Client: A phenylalanine stands out near the tail of my target, a bacterial SnoaL-like domain-containing protein.

The target sequence: MSRPEPLARWHAIAESRDPAGLAGLLAEDVTFRSPAVHTPQEGRDLTTAYLSAAIVVLGPTLTYVREWYDASSAVLEFRAELDGLSVHGIDMLTWGADGRLTDFTVMVRPFTGLQKLIELMAAELFGQ

My starting nanobody: QWQLVESGGGLVQAGGSLRLSCTASGFKVSRRIMGWYRQTAGNEREWVALIFGRGITFYADSVKGRFTISRDNAKNTVYLQMNSLKPEDTAVYYCTAFLQIGGGLGVDKYWGQGTPVTVSS

The two are predicted to dock like this:
């Protein structure tokens, strides 16, 4: 069985490190759930911003190691390295019948890797 | 107090160009995600373009290749250069700043008053 089309599109974006196709993959009302922020972020605009920053920050070292999927969802386990610190996490994707993502949830371990990720994300998003 | 003041809107023929400006006070545009949104009558505001604090830009598919967001940090001003304008670009354009809430990466939106753009055929 081949990957569902939305999952294949996400892999293509992540591998190319080019966020140009992100907005087209996301539902207008997509919810993004950050490993760093309790409150979910709503909408295509915010989700594009956070995922684009994540591609810039994580993309150079990120590899996907395992994945599980069904007709409407996937979990992708990844590893990365930021300034010598390990980052290990999952991306959890859900999509609707039109193939657009409705939920994108990220969880990350260990704590020191998450702290570094937050630092680099803030630098990218807010010029810190 | 924080302010966003937009200018540059107006009437233009299809195929024409306009440059919108948004001057911020009370914060530095280089320390925020800044953006442009637009709203037509009876619809929700839609995203047009974003620029990160570090300068990376993103565009909605409907304007990609035609619109360019930029900024001048010395003037604390963000611009939207709109080329090859179409009648469907007619809207009120809003400058937006994304304000960090709490100590993490969470944001809320702060809106300008809007500047109307009309593109005639």

Consultant: That is target Phe126, numbering each chain sequentially rather than by an antibody scheme. All structures and binding effects here are computed from a model's assessment of the interface, not measured.

Client: What does Phe52Thr do in the binder's CDR2?

Consultant: The phenylalanine touches target Ala49, Ala53, Glu124 and Leu125. This mutant scores far above the start and becomes the current lead. Threonine keeps the Leu125 contact and hydrogen-bonds to Glu124's backbone, while binder Phe58 reaches Ala49. A smaller polar residue probably fits more comfortably here.

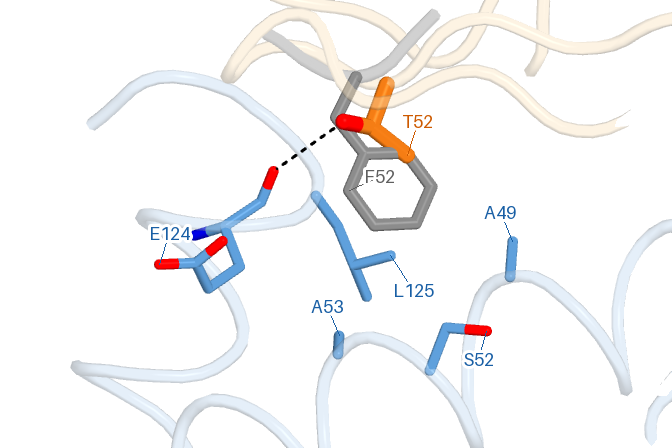
Phe52Thr near target Ala49, Glu124 and Leu125, with the old side chain gray, the new orange and target residues blue. In every panel, a dashed line is a polar contact in that particular model; the text goes by what most predictions agree on, which may be fewer bonds.

Client: And Ile33Leu with Phe98Glu?

Consultant: Ile33 in CDR1 meets target Leu125 and Phe126; Phe98 in CDR3 meets Leu46. Predicted binding is weaker. Those contacts persist, but Glu98 sits near target Asp45, and CDR2 loses hydrogen bonds to Glu124's backbone. Charge repulsion is plausible, though neither mutation is isolated.

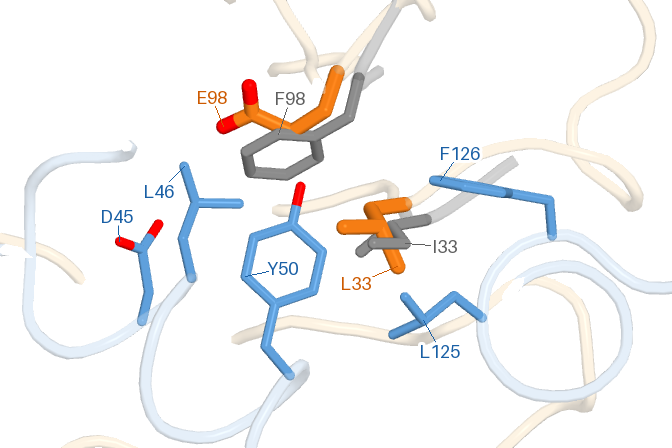
Ile33Leu and Phe98Glu with target Asp45, Leu46, Leu125 and Phe126.

Client: What about Val107Pro?

Consultant: This CDR3 valine rests against target Leu46 and Phe126. The mutant greatly underperforms in silico. Proline makes no stable contact, and binder Leu105 loses target Ile118, Met121 and Ala122, suggesting that the constrained backbone distorts the loop.

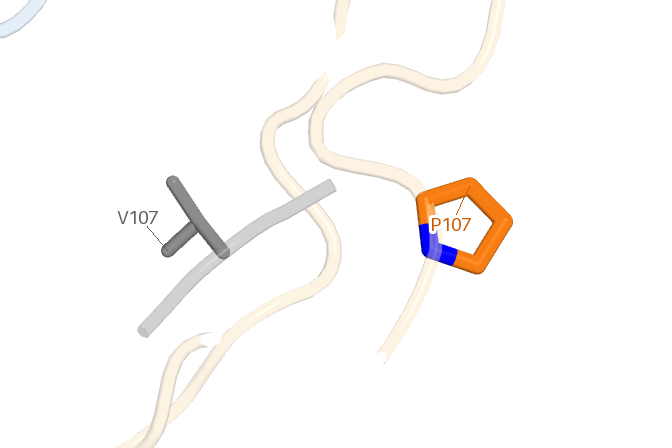
Val107Pro, with the old binder overlaid on the new pose.

Client: How does Phe98Leu fare?

Consultant: The ring lies against target Leu46. The mutant scores about level, so the current lead stays. Leucine preserves that contact, and binder Trp47 gains target Thr48. Aromaticity seems unnecessary here.

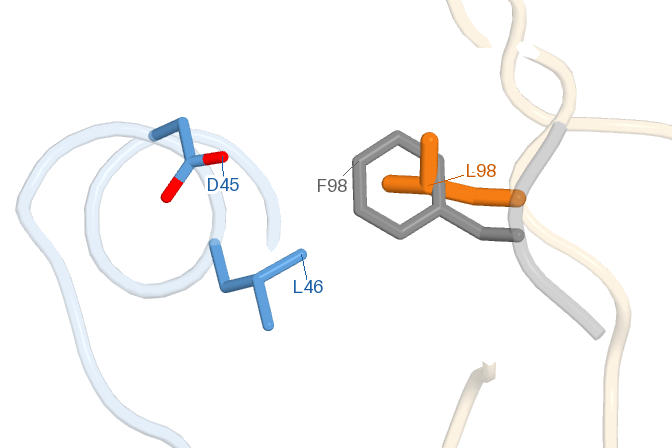
Phe98Leu beside target Asp45 and Leu46.

Client: Ile56His together with Leu105Lys?

Consultant: Ile56 in CDR2 grazes target Glu124. Leu105 in CDR3 contacts target Ile118, Met121 and Ala122, and its backbone hydrogen-bonds to Tyr50. Predicted binding is essentially unchanged, and neither mutation is kept. Histidine touches target Val56 and hydrogen-bonds to Glu124, while lysine only brushes Val37. Gains may offset losses.

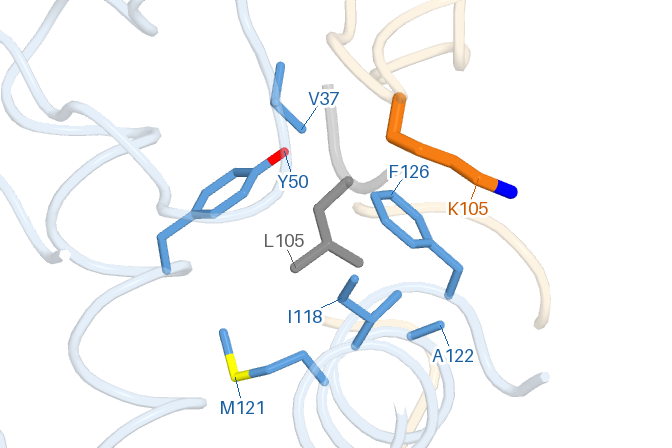
Leu105Lys with target Val37, Tyr50, Ile118, Met121 and Ala122.

Client: What happens with Thr52Asn and Gly53Asp?

Consultant: Thr52 bonds to target Glu124's backbone and touches Leu125, with which Gly53 shares a backbone hydrogen bond. The pair is superior by the score and enters the current lead. The pose shifts: those bonds disappear, Asn52 skims target Ser52, and Asp53 nears the like-charged Glu124. However, binder Asp61 forms salt bridges with target Arg44 and Arg100, and binder Arg54 reaches target Val56, which may outweigh the losses.

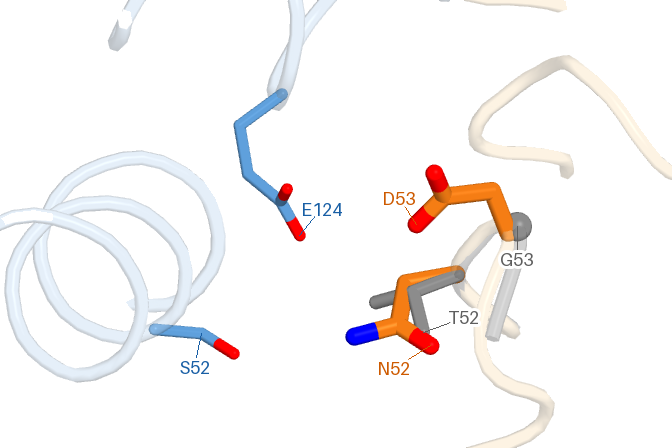
Thr52Asn and Gly53Asp near target Ser52 and Glu124, with the old binder overlaid on the new pose.

Client: And Phe58Val?

Consultant: This CDR2 ring spans target Pro19, Thr48 and Ser52. Predicted binding is far weaker. Valine reaches only Thr48, so it is probably too short to cover this patch.

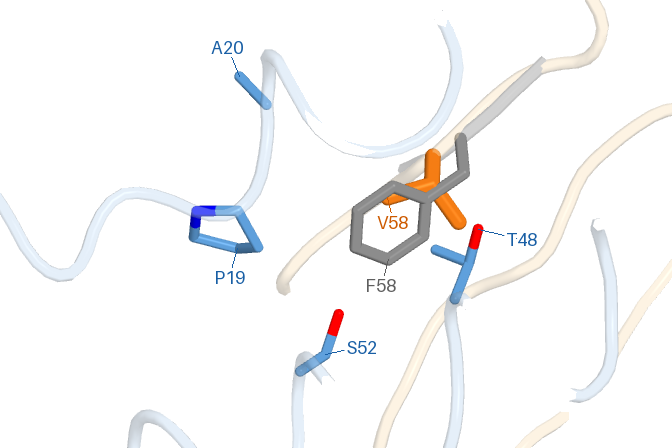
Phe58Val with target Pro19, Thr48 and Ser52.

Client: Suppose Phe58Val comes with Asp53Gly?

Consultant: Phe58 covers that same patch, and Asp53 lies near target Glu124. This mutant roughly ties with the current lead, which stays. Valine still touches only Thr48, but the pose shifts, Gly53 regains its bond to target Leu125, and binder Asp61 loses its salt bridges. Compared with Phe58Val alone, glycine appears to compensate for the missing ring.

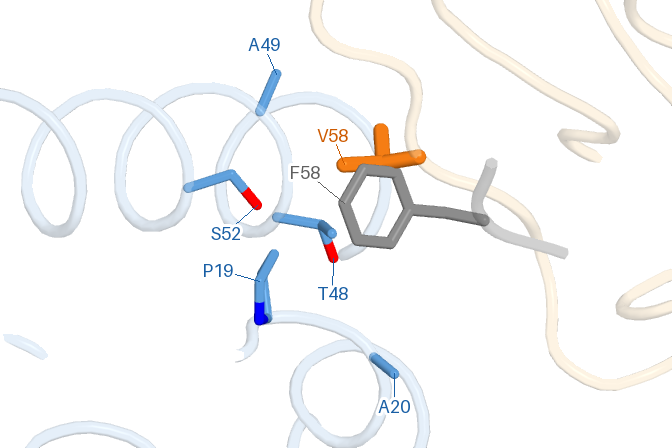
Phe58Val with target Pro19, Thr48, Ala49 and Ser52.

Client: What of Arg54Ile with Phe58Met?

Consultant: Arg54 touches target Val56 and forms a salt bridge with Glu124; Phe58 covers Pro19, Thr48 and Ser52. The mutant scores far below the current lead. It cannot be placed reliably, so its contacts are unknown. Losing the charge, the ring or both could be responsible.

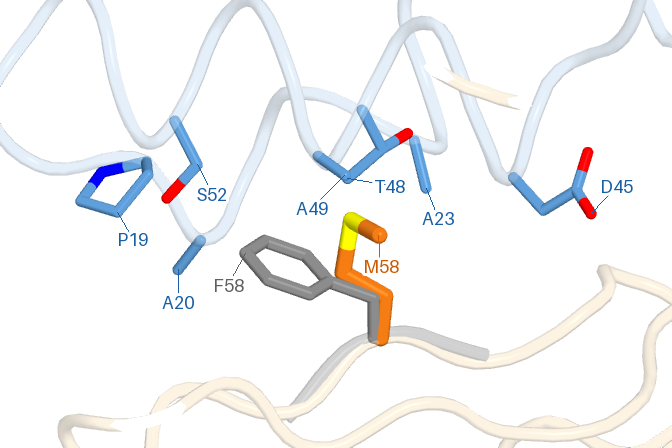
Phe58Met overlaid on the earlier pose, near target Pro19, Thr48 and Ser52.

Client: How about Leu99Val and Gly104Ile in CDR3?

Consultant: Both original residues graze target Phe126, and Gly104 also brushes Ala122. Little changes in silico, and neither mutation is retained. Val99 remains peripheral, while Ile104 meets target Val37 without evident benefit.

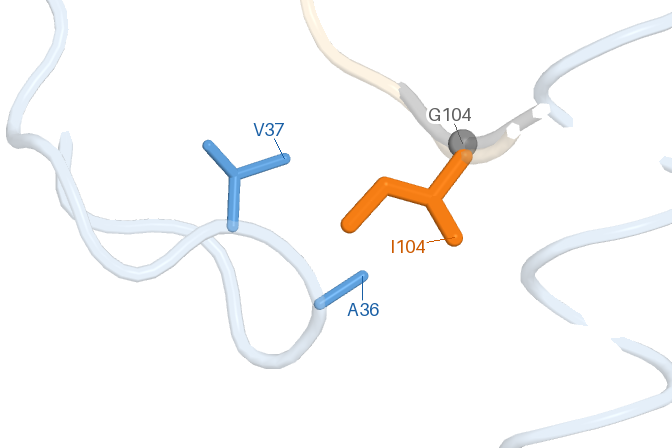
Gly104Ile beside target Ala36 and Val37.

Client: Arg32Ala plus Val107His?

Consultant: Arg32 in CDR1 hydrogen-bonds to target Phe126's backbone, and Val107 nestles among target Leu46, Tyr50 and Phe126. The pair is far inferior by the score, and no dependable pose emerges. Histidine may be too large and polar for that hydrophobic spot, but the mutations' effects cannot be separated.

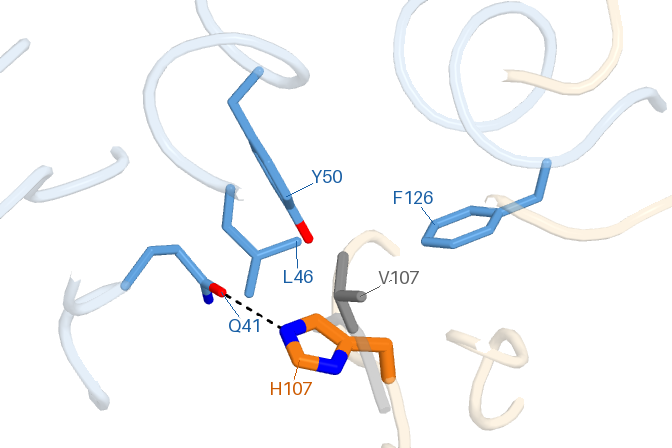
Val107His with target Gln41, Leu46, Tyr50 and Phe126.

Client: And Arg32Ala plus Asp53Gly?

Consultant: Arg32 holds that backbone bond, while Asp53 neighbours target Glu124. This mutant outperforms the current lead in silico and replaces it. Ala32 makes only glancing contact, and binder Asp61 loses its salt bridges. Gly53 bonds to target Leu125's backbone, binder Asn52 touches Leu125, and binder Ile33 regains Phe126. Glycine plausibly helps by removing repulsion, as it may alongside Val58, though alanine's share is unknown.

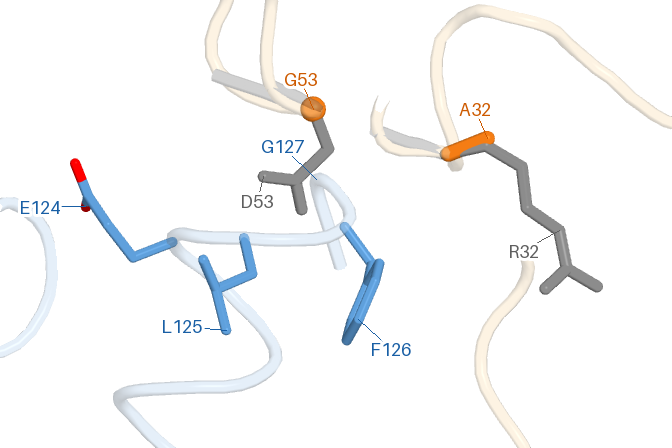
Arg32Ala and Asp53Gly near target Glu124, Leu125 and Phe126, with the old binder overlaid on the new pose.

Client: What do Gly53Phe and Arg54Gln do?

Consultant: Gly53 supplies the backbone bond to target Leu125, and Arg54 the salt bridge to Glu124. Predicted binding is much weaker. Both interactions vanish, although phenylalanine touches Leu125, Phe126 and Gly127, and glutamine hydrogen-bonds to Glu124. Binder Ile33 and Asn52 also lose Leu125, so the ring may be displacing the target's tail.

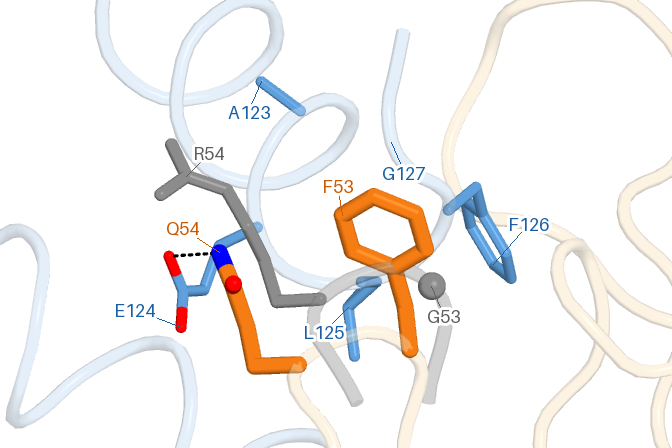
Gly53Phe and Arg54Gln along target Ala123 to Gly127.

Client: Arg31Phe with Ala32Trp, in CDR1?

Consultant: Arg31 contacts target Gln128, and Ala32 skims Leu125 and Phe126. The mutant underperforms in silico. Both rings meet Gln128, a polar terminal residue that probably offers little burial, but the contacts do not clearly explain the decline.

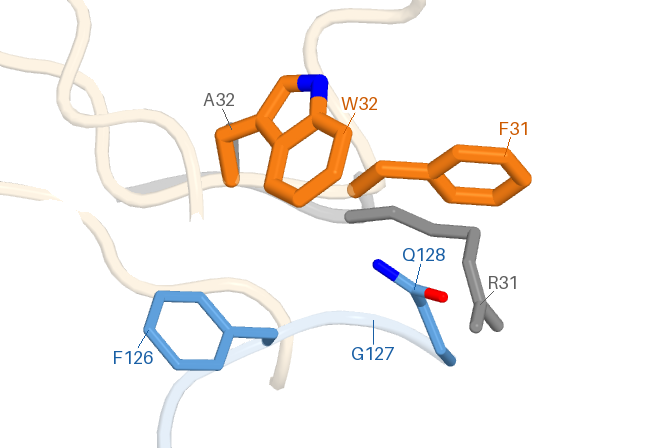
Arg31Phe and Ala32Trp with target Phe126, Gly127 and Gln128.

Client: How do Asn52Thr and Gln100Arg compare?

Consultant: Asn52 touches target Leu125, and Gln100 in CDR3 touches Phe126. The mutant scores on a par with the current lead, which stays. Both contacts survive, threonine bonds to target Glu124's backbone, and binder Leu105 gains a backbone bond to target Ala36. These extra bonds bring no apparent net advantage.

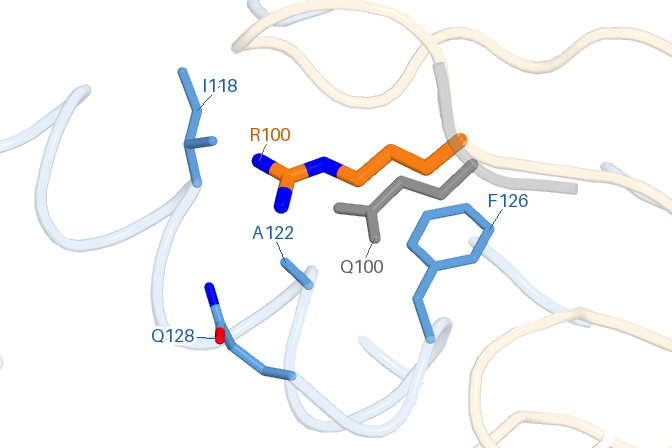
Gln100Arg with target Ile118, Ala122, Phe126 and Gln128.

Client: And Ile33Phe?

Consultant: Ile33 sits among target Leu46, Leu125 and Phe126. The mutant is inferior by the score. The ring additionally reaches target Ala49 and Tyr50, but binder Asn52 loses Leu125, perhaps through crowding.

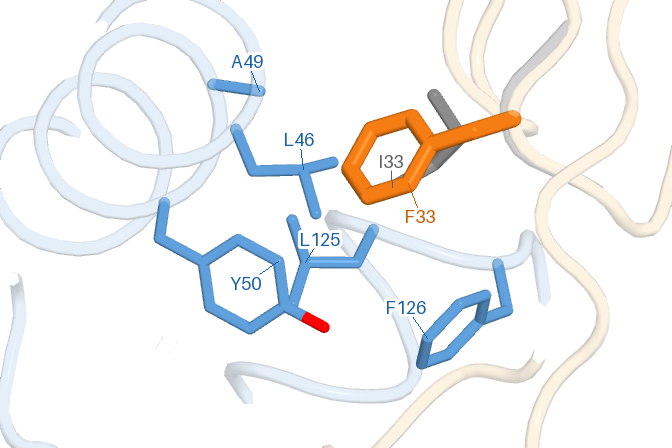
Ile33Phe with target Leu46, Ala49, Tyr50, Leu125 and Phe126.

Client: Which design ranks highest overall?

Consultant: The one from the Arg32Ala and Asp53Gly mutant. Its net changes from the start are Arg32Ala and Phe52Asn, its predicted binding is far stronger, and its interface is confidently modelled.

Its sequence: QWQLVESGGGLVQAGGSLRLSCTASGFKVSRAIMGWYRQTAGNEREWVALINGRGITFYADSVKGRFTISRDNAKNTVYLQMNSLKPEDTAVYYCTAFLQIGGGLGVDKYWGQGTPVTVSS

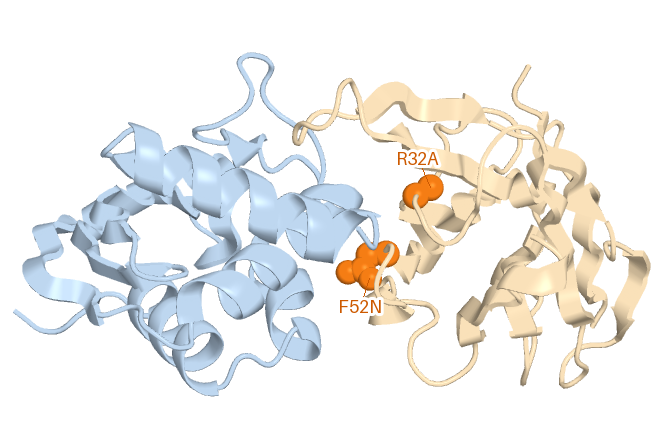
The final complex, with the target pale blue, the binder pale orange and side chains differing from the start as orange spheres.

Client: So what does this target want from a binder?

Consultant: The predictions favor a close fit around target Glu124, Leu125 and Phe126. On the binder, that means a small polar residue at 52, glycine at 53 with its backbone bond, isoleucine at 33 and probably arginine at 54 for the salt bridge. They also favor Phe58 across the target's Pro19 patch, Val107 against target Phe126, and phenylalanine or leucine at 98 against target Leu46, while framework Tyr37 and Trp47 meet target Asp45. Binder positions 56, 99, 100, 104 and 105 look more tolerant, though only in paired mutations.

The predictions argue against large rings at binder positions 33 and 52, valine at 58 and proline at 107. Less certainly, since these come from pairs, they disfavor aromatics at 31, 32 and 53, histidine at 107, and an acid at 98 facing target Asp45.